Design review of a minibinder against DinB

The target was the damage-inducible protein DinB from Balneolaceae, or possibly one domain of it. Its site combined a helical surface rich in tyrosine and histidine with nearby strands and loops.

Target sequence: MKKCKGVLLSILVVLCWIQPLQAQETNNFKDQFNGHFDYASRVLALAEAMPAEKYSWRPDDGVMSVEEVYTHIARYNYYYLESSFGIPAPDDVDVENIESITGKEKVVDILKRSIEHVKGAIEEMPDSKLQEETQMYGNTVNGQAVLLQLITHKSEHVGQSIAYARMNGIVPPWNR

Starting binder: GLFDMYTEPFDDFFDRWVPAEAGEGALSDEDRRKLRERMKPIHENRFKFRDPAELDDAFQKALRALR

Computed backbone of the complex, before any changes:
Amino acid sequence: MKKCKGVLLSILVVLCWIQPLQAQETNNFKDQFNGHFDYASRVLALAEAMPAEKYSWRPDDGVMSVEEVYTHIARYNYYYLESSFGIPAPDDVDVENIESITGKEKVVDILKRSIEHVKGAIEEMPDSKLQEETQMYGNTVNGQAVLLQLITHKSEHVGQSIAYARMNGIVPPWNR
Amino acid sequence: GLFDMYTEPFDDFFDRWVPAEAGEGALSDEDRRKLRERMKPIHENRFKFRDPAELDDAFQKALRALR
């Protein structure tokens, strides 16, 4: 009996050493989404650094201005959550008219609120929603595909915003 | 795929999008006809939208306006 207990303890210690306890589920999709979304959300720091007088600037007629890119990001931060997950925007957010908001203070406010809304929605979202079927652009996809598209859409416009800042002589805060 | 809204003929797109986004059998024949009339000009102008999210949002708005 004591000899069997010693062998069992040794087996448990070896199994613990072999098992990747340090490699447990630290990179599941929600964690990866949060990391990528936080990175893309650096656009908020850029918006805060952009001078108010640059907010109406556009590189050409027929393309978005600085502030229109920020409000476009904000609008579609809400859009995907409602359209594919049925998660509504807060009652005091008129999603359909977000892109009509102008002026640095209001634009930074709605951009920040949209980022916080996505973070809150992901925190409360059951993990099963990542695998559940939903619709995007009339296609059946899973929730994971929708969240990937949300980040992709945001990130392309973050890149656009960085280029706009550079064209106006504004160095992004993280590059100073 | 993500670009099917751009590449499909309108009738094929409509027949896929409506049951997916509104629910199979969710619309009366009259409401489906009204939605077709609203969505067709949006689809004809699809390349004037800045990205697929903006285009799909326009279709979703047309669906919501029906209710």

Every structure and binding effect described here was computed, not measured.

Initially, the binder's N-terminal loop and helix 1 lay against target residues Gln135 to Asn139, while helix 3 covered target Tyr76, Tyr79 and Tyr80. In the loop before helix 3, binder Asp51 hydrogen-bonded to target His72, His153 and His157.

1. R16L with D57H likely made the binder much looser than the starting design. In helix 1, binder Arg16 had hydrogen-bonded to target Asn139 and the backbone of Tyr137 and Gly138. In helix 3, Asp57 had paired with target Arg75 and hydrogen-bonded to Tyr76. Leucine's side chain cannot hydrogen-bond and histidine lacks the negative charge, which may explain why no reliable pose emerged.

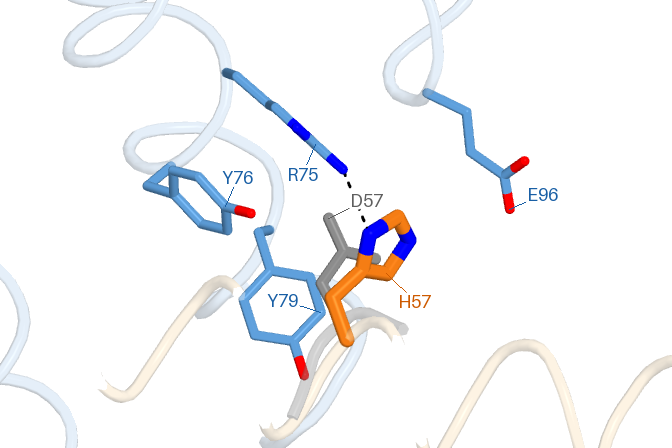
D57H, with the old side chain in gray, the new in orange, and target Arg75, Tyr76, Tyr79 and Glu96 in blue. Here and below, any dashes link polar atoms that lie close in one sampled model; the text follows the consensus of the predictions, so the two can differ.

2. Variant E21V, A53P behaved as an improved binder in the prediction and became the running best. Near the start of helix 3, binder Ala53 had touched target Tyr76 and Tyr80; proline also reached Tyr79, Tyr137 and His153. Its ring plausibly filled this aromatic pocket while suiting a first helical turn. In helix 1, Val21 rested against target Gln135, giving up glutamate's bond to the Gly138 backbone. Binder Gln60 gained a hydrogen bond to target Ser83.

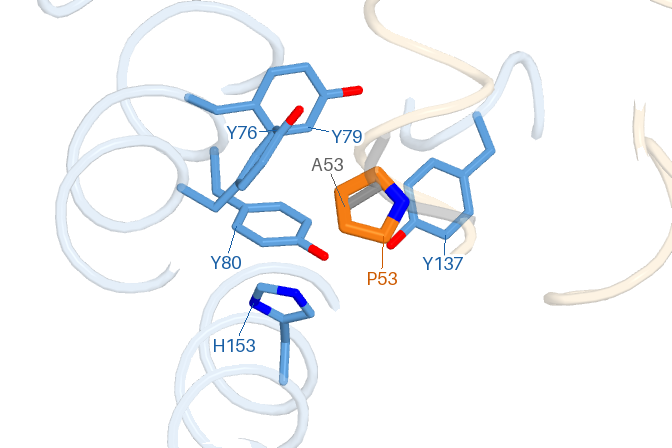
A53P among target Tyr76, Tyr79, Tyr80, Tyr137 and His153.

3. After R16Q, R50M, P53S and E54F, predicted binding was sharply reduced, and the binder could not be placed with confidence. The mutations removed the proline ring, shortened the hydrogen-bond donor at binder position 16, and neutralized Arg50 and Glu54, which had respectively attracted and opposed target Glu99. Their effects could not be separated.

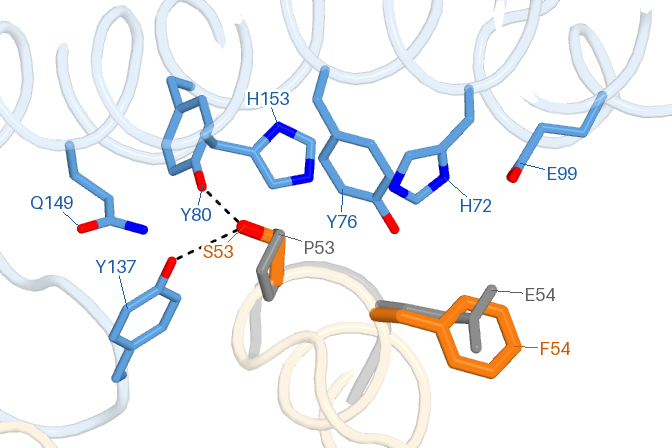
P53S and E54F near target His72, Tyr76, Tyr80, Glu99, Tyr137 and His153.

4. The binder was changed by W17F and P53A, and computed binding was impaired. Binder Ala53 again reached only target Tyr76 and Tyr80, and the bond from binder Gln60 to target Ser83 disappeared. In helix 1, the smaller Phe17 only grazed target Gly138, where tryptophan had packed. Both mutations probably left less surface buried.

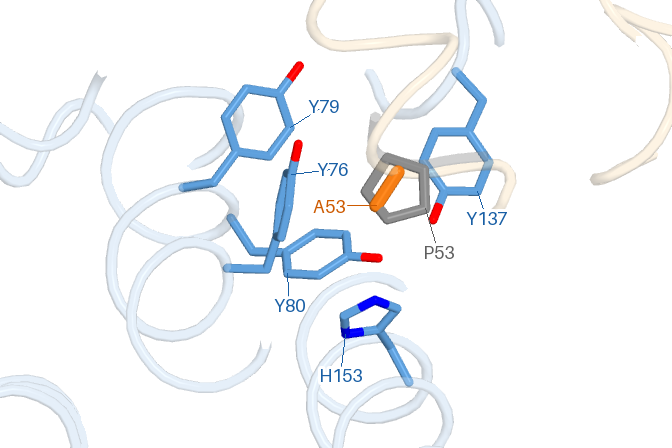
P53A with target Tyr76, Tyr79, Tyr80, Tyr137 and His153.

5. D4P and R50L, both in binder loops, were predicted to loosen binding relative to the running best. Leu50 kept arginine's contact with target Met64 but lost its salt bridge to Glu99. Pro4 settled against target Asn139, binder Phe3 replaced Leu2 on target Tyr137, and binder Arg16 lost its bond to the target Gly138 backbone. The new contacts apparently did not repay the losses.

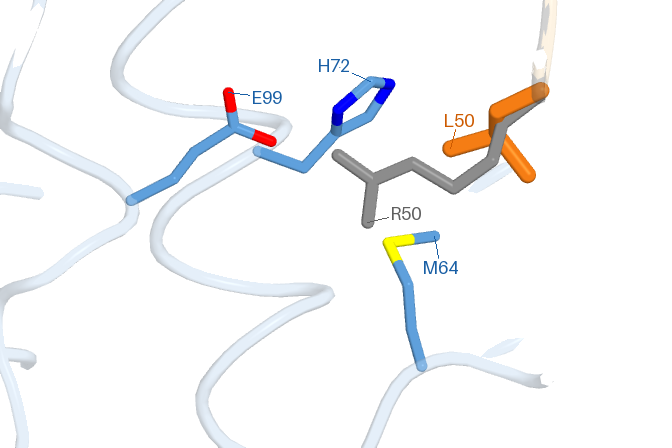
R50L beside target Met64, His72 and Glu99.

6. Variant L2A, R16E, R50L, P52L was modelled as a severely compromised binder. Binder Glu16 lost arginine's hydrogen bonds to target Gly138 and Asn139, and Ala2 scarcely reached target Tyr137. Leu52, in helix 3, retained contact with that tyrosine, while Leu50 touched target Met64 and His72 without the salt bridge. The lost polar interactions offered one plausible explanation.

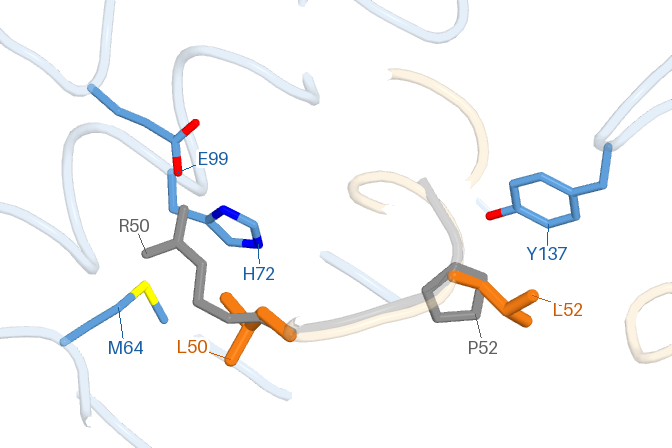
R50L and P52L with target Met64, His72, Glu99 and Tyr137.

7. After V21I and D56E, expected binding was greatly reduced. In helix 3, binder Asp56 had hydrogen-bonded to target Tyr79; the longer glutamate kept only the contact with target Tyr137. Ile21 shifted from target Gln135 to Gly138, and binder Leu2 and Pro53 both lost touch with target Tyr137. Each mutation added just one carbon, suggesting a close fit at one or both positions.

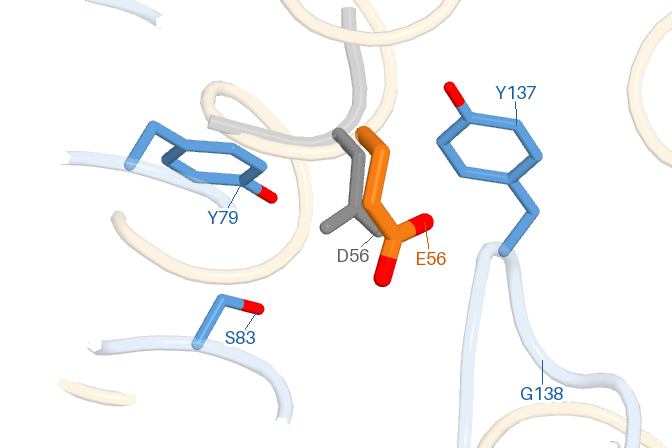
D56E near target Tyr79, Ser83, Tyr137 and Gly138.

8. D4N, P53R, D56K and Q60L brought a large predicted impairment and left no dependable pose. Long, positive side chains replaced binder Pro53 and Asp56, probably crowding the target's tyrosines, and Leu60 could not reproduce glutamine's hydrogen bond to target Ser83. Binder Asp4 had made little contact to begin with.

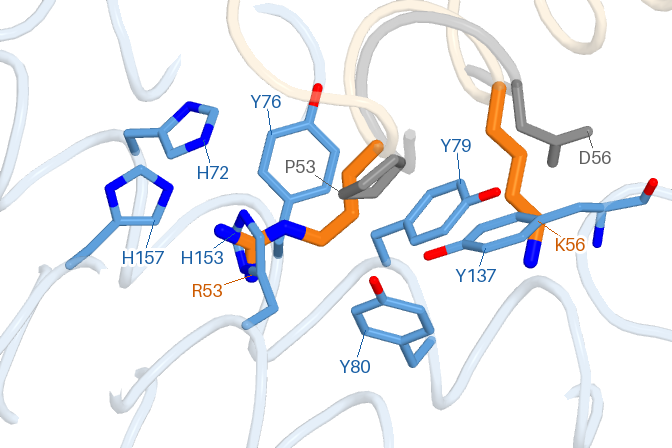
P53R and D56K laid onto the earlier design's pose, with target Tyr76, Tyr79, Tyr80, Tyr137 and nearby histidines.

9. H43Y with R50V was predicted to make a tighter binder, and both were carried forward. Binder Val50 packed against target Met64 and His72, so the salt bridge to Glu99 appeared dispensable. Leucine had reached the same pair in variant 6, where other mutations obscured its effect. Binder position 43, in helix 2, had no stable target contact before or after, although an indirect contribution remained possible.

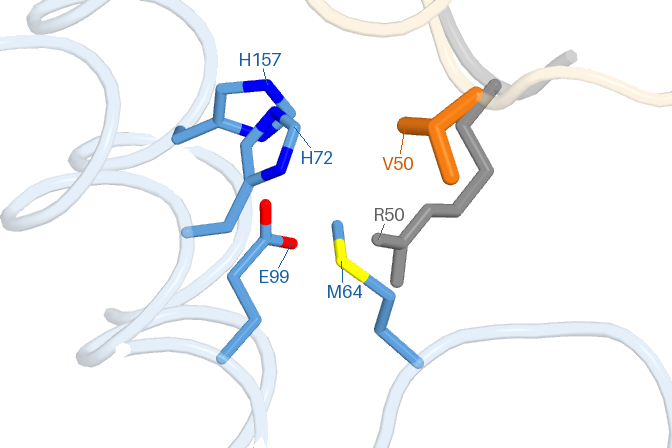
R50V beside target Met64, His72, Glu99 and His157.

10. Variant D4T, R64E behaved as a much poorer binder in the model. In helix 3, binder Arg64 had formed a salt bridge with target Glu96, despite lying near target Arg75. Glutamate put a negative charge beside Glu96 instead. This repulsion seemed the likelier cause, since binder position 4 only brushed target Asn139 with either side chain.

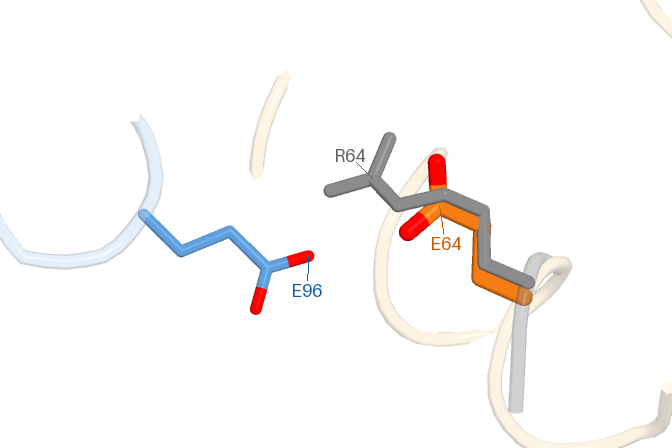
R64E with target Glu96.

11. After T7N, A22V, F47D and E54M, predicted binding improved, and this variant became the running best. In helix 3, binder Glu54 had sat near the like charge of target Glu99; methionine removed that pairing and packed against target Tyr76. Binder Lys61 also gained contact with target Glu96. Binder positions 7 (loop), 22 (helix 1) and 47 (helix 2) made no lasting target contacts, so Met54 was the most plausible contributor, though it was not tested alone.

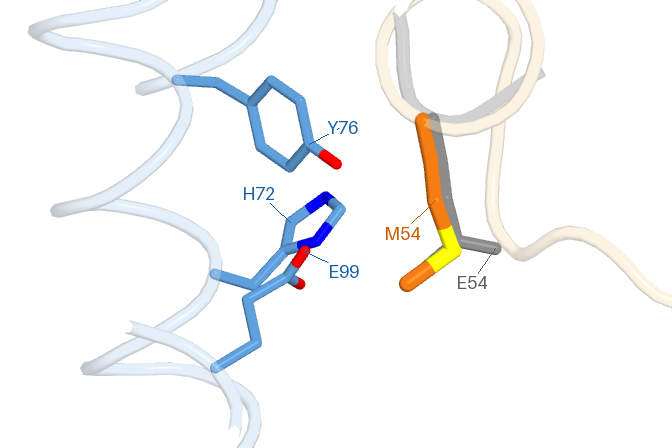
E54M near target His72, Tyr76 and Glu99.

12. The binder received R16E, D51S, K61V and R64E, and severe computed impairment followed, with no trustworthy pose. Serine, shorter and uncharged, was unlikely to hold the three target histidines as binder Asp51 had. Both charge reversals had already appeared in poor variants, and Val61 offered less reach toward target Glu96 than lysine.

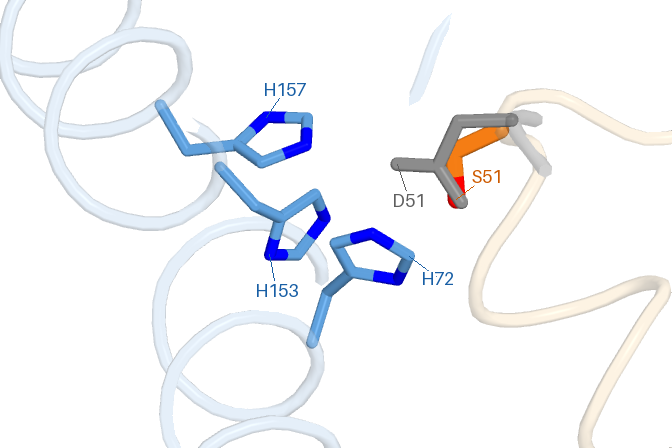
D51S laid onto the earlier design's pose, with target His72, His153 and His157.

13. V21E and P53A, which restored two starting residues, were expected to make the binder looser than the running best. Binder Glu21 hydrogen-bonded to target Gln135, where valine had packed. Ala53 kept the four target tyrosines but lost His153. New hydrogen bonds elsewhere apparently did not compensate, supporting the Val21 and Pro53 pair without separating their contributions.

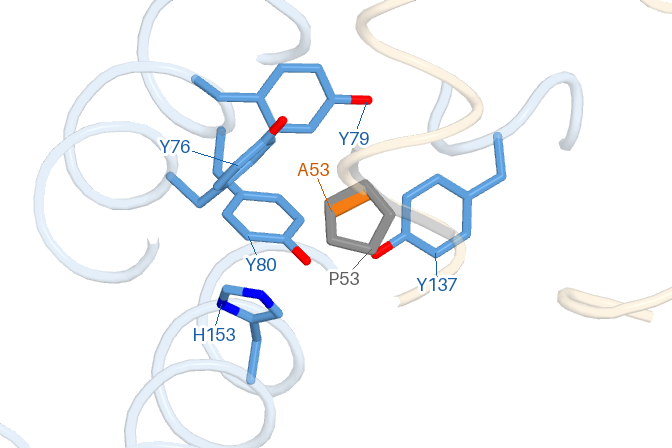
P53A among target Tyr76, Tyr79, Tyr80, Tyr137 and His153.

14. Variant V21P, P52E, D56E, D57Y was predicted to be a heavily compromised binder and had no well-defined pose. Binder Tyr57 could not keep the salt bridge to target Arg75, and Glu56 had previously missed target Tyr79. Adding proline to helix 1 and removing it from the start of helix 3 may also have disturbed the binder's backbone.

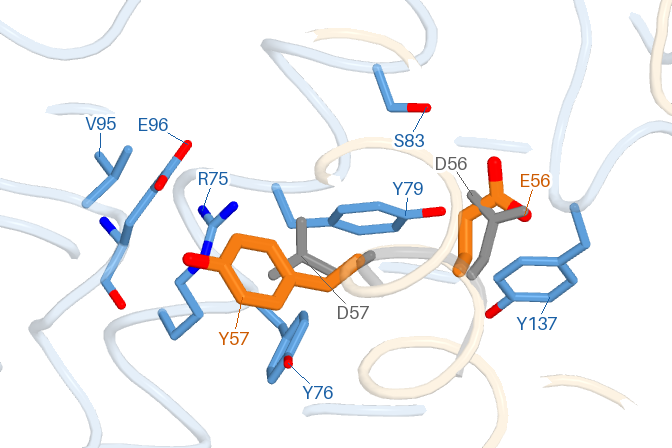
D56E and D57Y laid onto the earlier design's pose, near target Arg75, Tyr76, Tyr79 and Tyr137.

15. After P53V and M54I, modelled binding fell steeply. Binder Val53 touched the same five target residues as proline, and Ile54 reached target His72 as well as Tyr76, so their own contacts did not explain the drop. However, binder Val50 lost target Met64 and His72, and binder Asp56 stopped packing against target Tyr79. Two adjacent beta-branched residues may have distorted the start of helix 3.

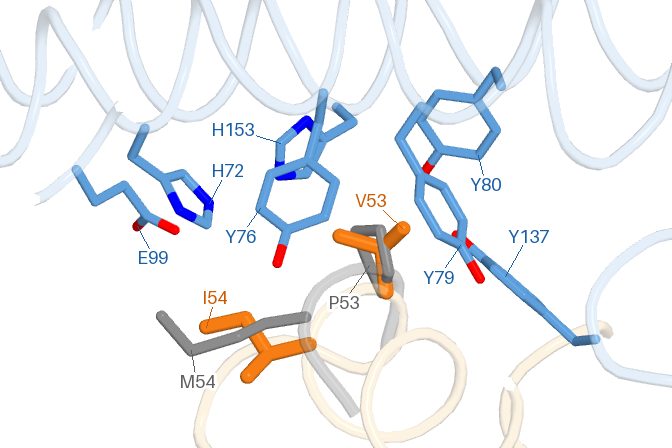
P53V and M54I with target His72, Tyr76, Tyr79, Tyr80, Tyr137 and His153.

16. The binder was changed by V50R and P53A, and a large predicted impairment followed. Binder Arg50 touched target Met64 but neither kept His72 nor recovered the salt bridge to Glu99. Ala53 lost target Tyr80 and His153. Thinner packing at two nearby positions was the likely cost.

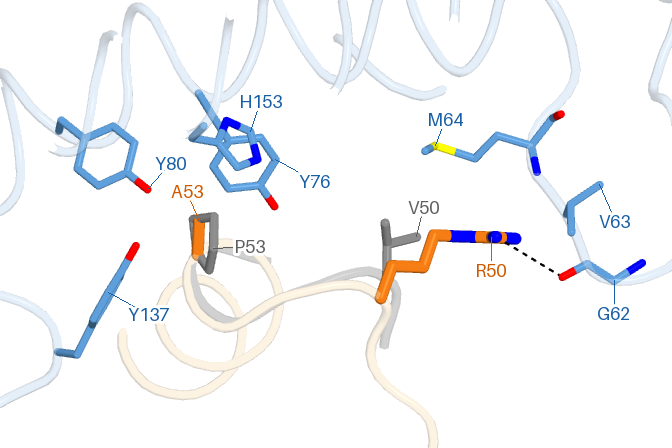
P53A and V50R near target Met64, Tyr76, Tyr80, Tyr137 and His153.

Variant 11 was the best overall, with a confidently modelled interface and far better predicted binding than the start. It carried T7N, E21V, A22V, H43Y, F47D, R50V, A53P and E54M.

Final binder: GLFDMYNEPFDDFFDRWVPAVVGEGALSDEDRRKLRERMKPIYENRDKFVDPPMLDDAFQKALRALR

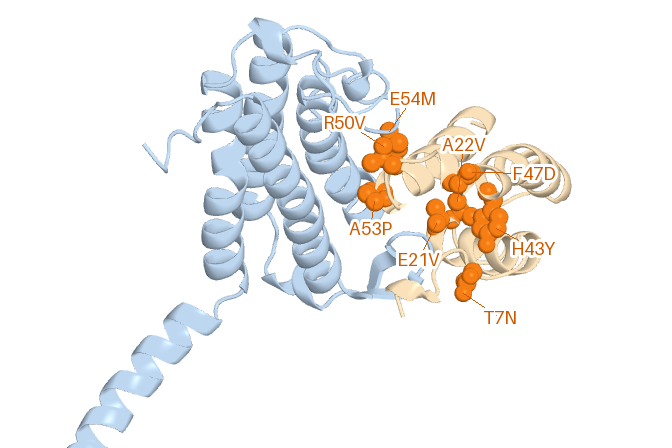
The final complex, with the target in pale blue, the binder in pale orange, and side chains that differ from the start as orange spheres.

Because mutations always came in groups, the preferences at single positions remained inferences. The predictions favored a core at binder positions 50 to 54: compact, nonpolar Val50 on target Met64 and His72, Asp51 facing the three histidines, Pro52 on Tyr137, Pro53 in the aromatic pocket, and uncharged Met54 on Tyr76.

Around that core, they favored specific polar pairs: the short binder Asp56 with target Tyr79, Asp57 with target Arg75, Gln60 with target Ser83, and Arg64 with target Glu96. In helix 1, they favored Arg16 as a donor to target Asn139, bulky Trp17 on target Gly138, and Val21 on target Gln135. They disfavored variants that replaced binder Pro53 or Arg16, enlarged Asp56 or Asp57, or placed a negative charge beside target Glu96.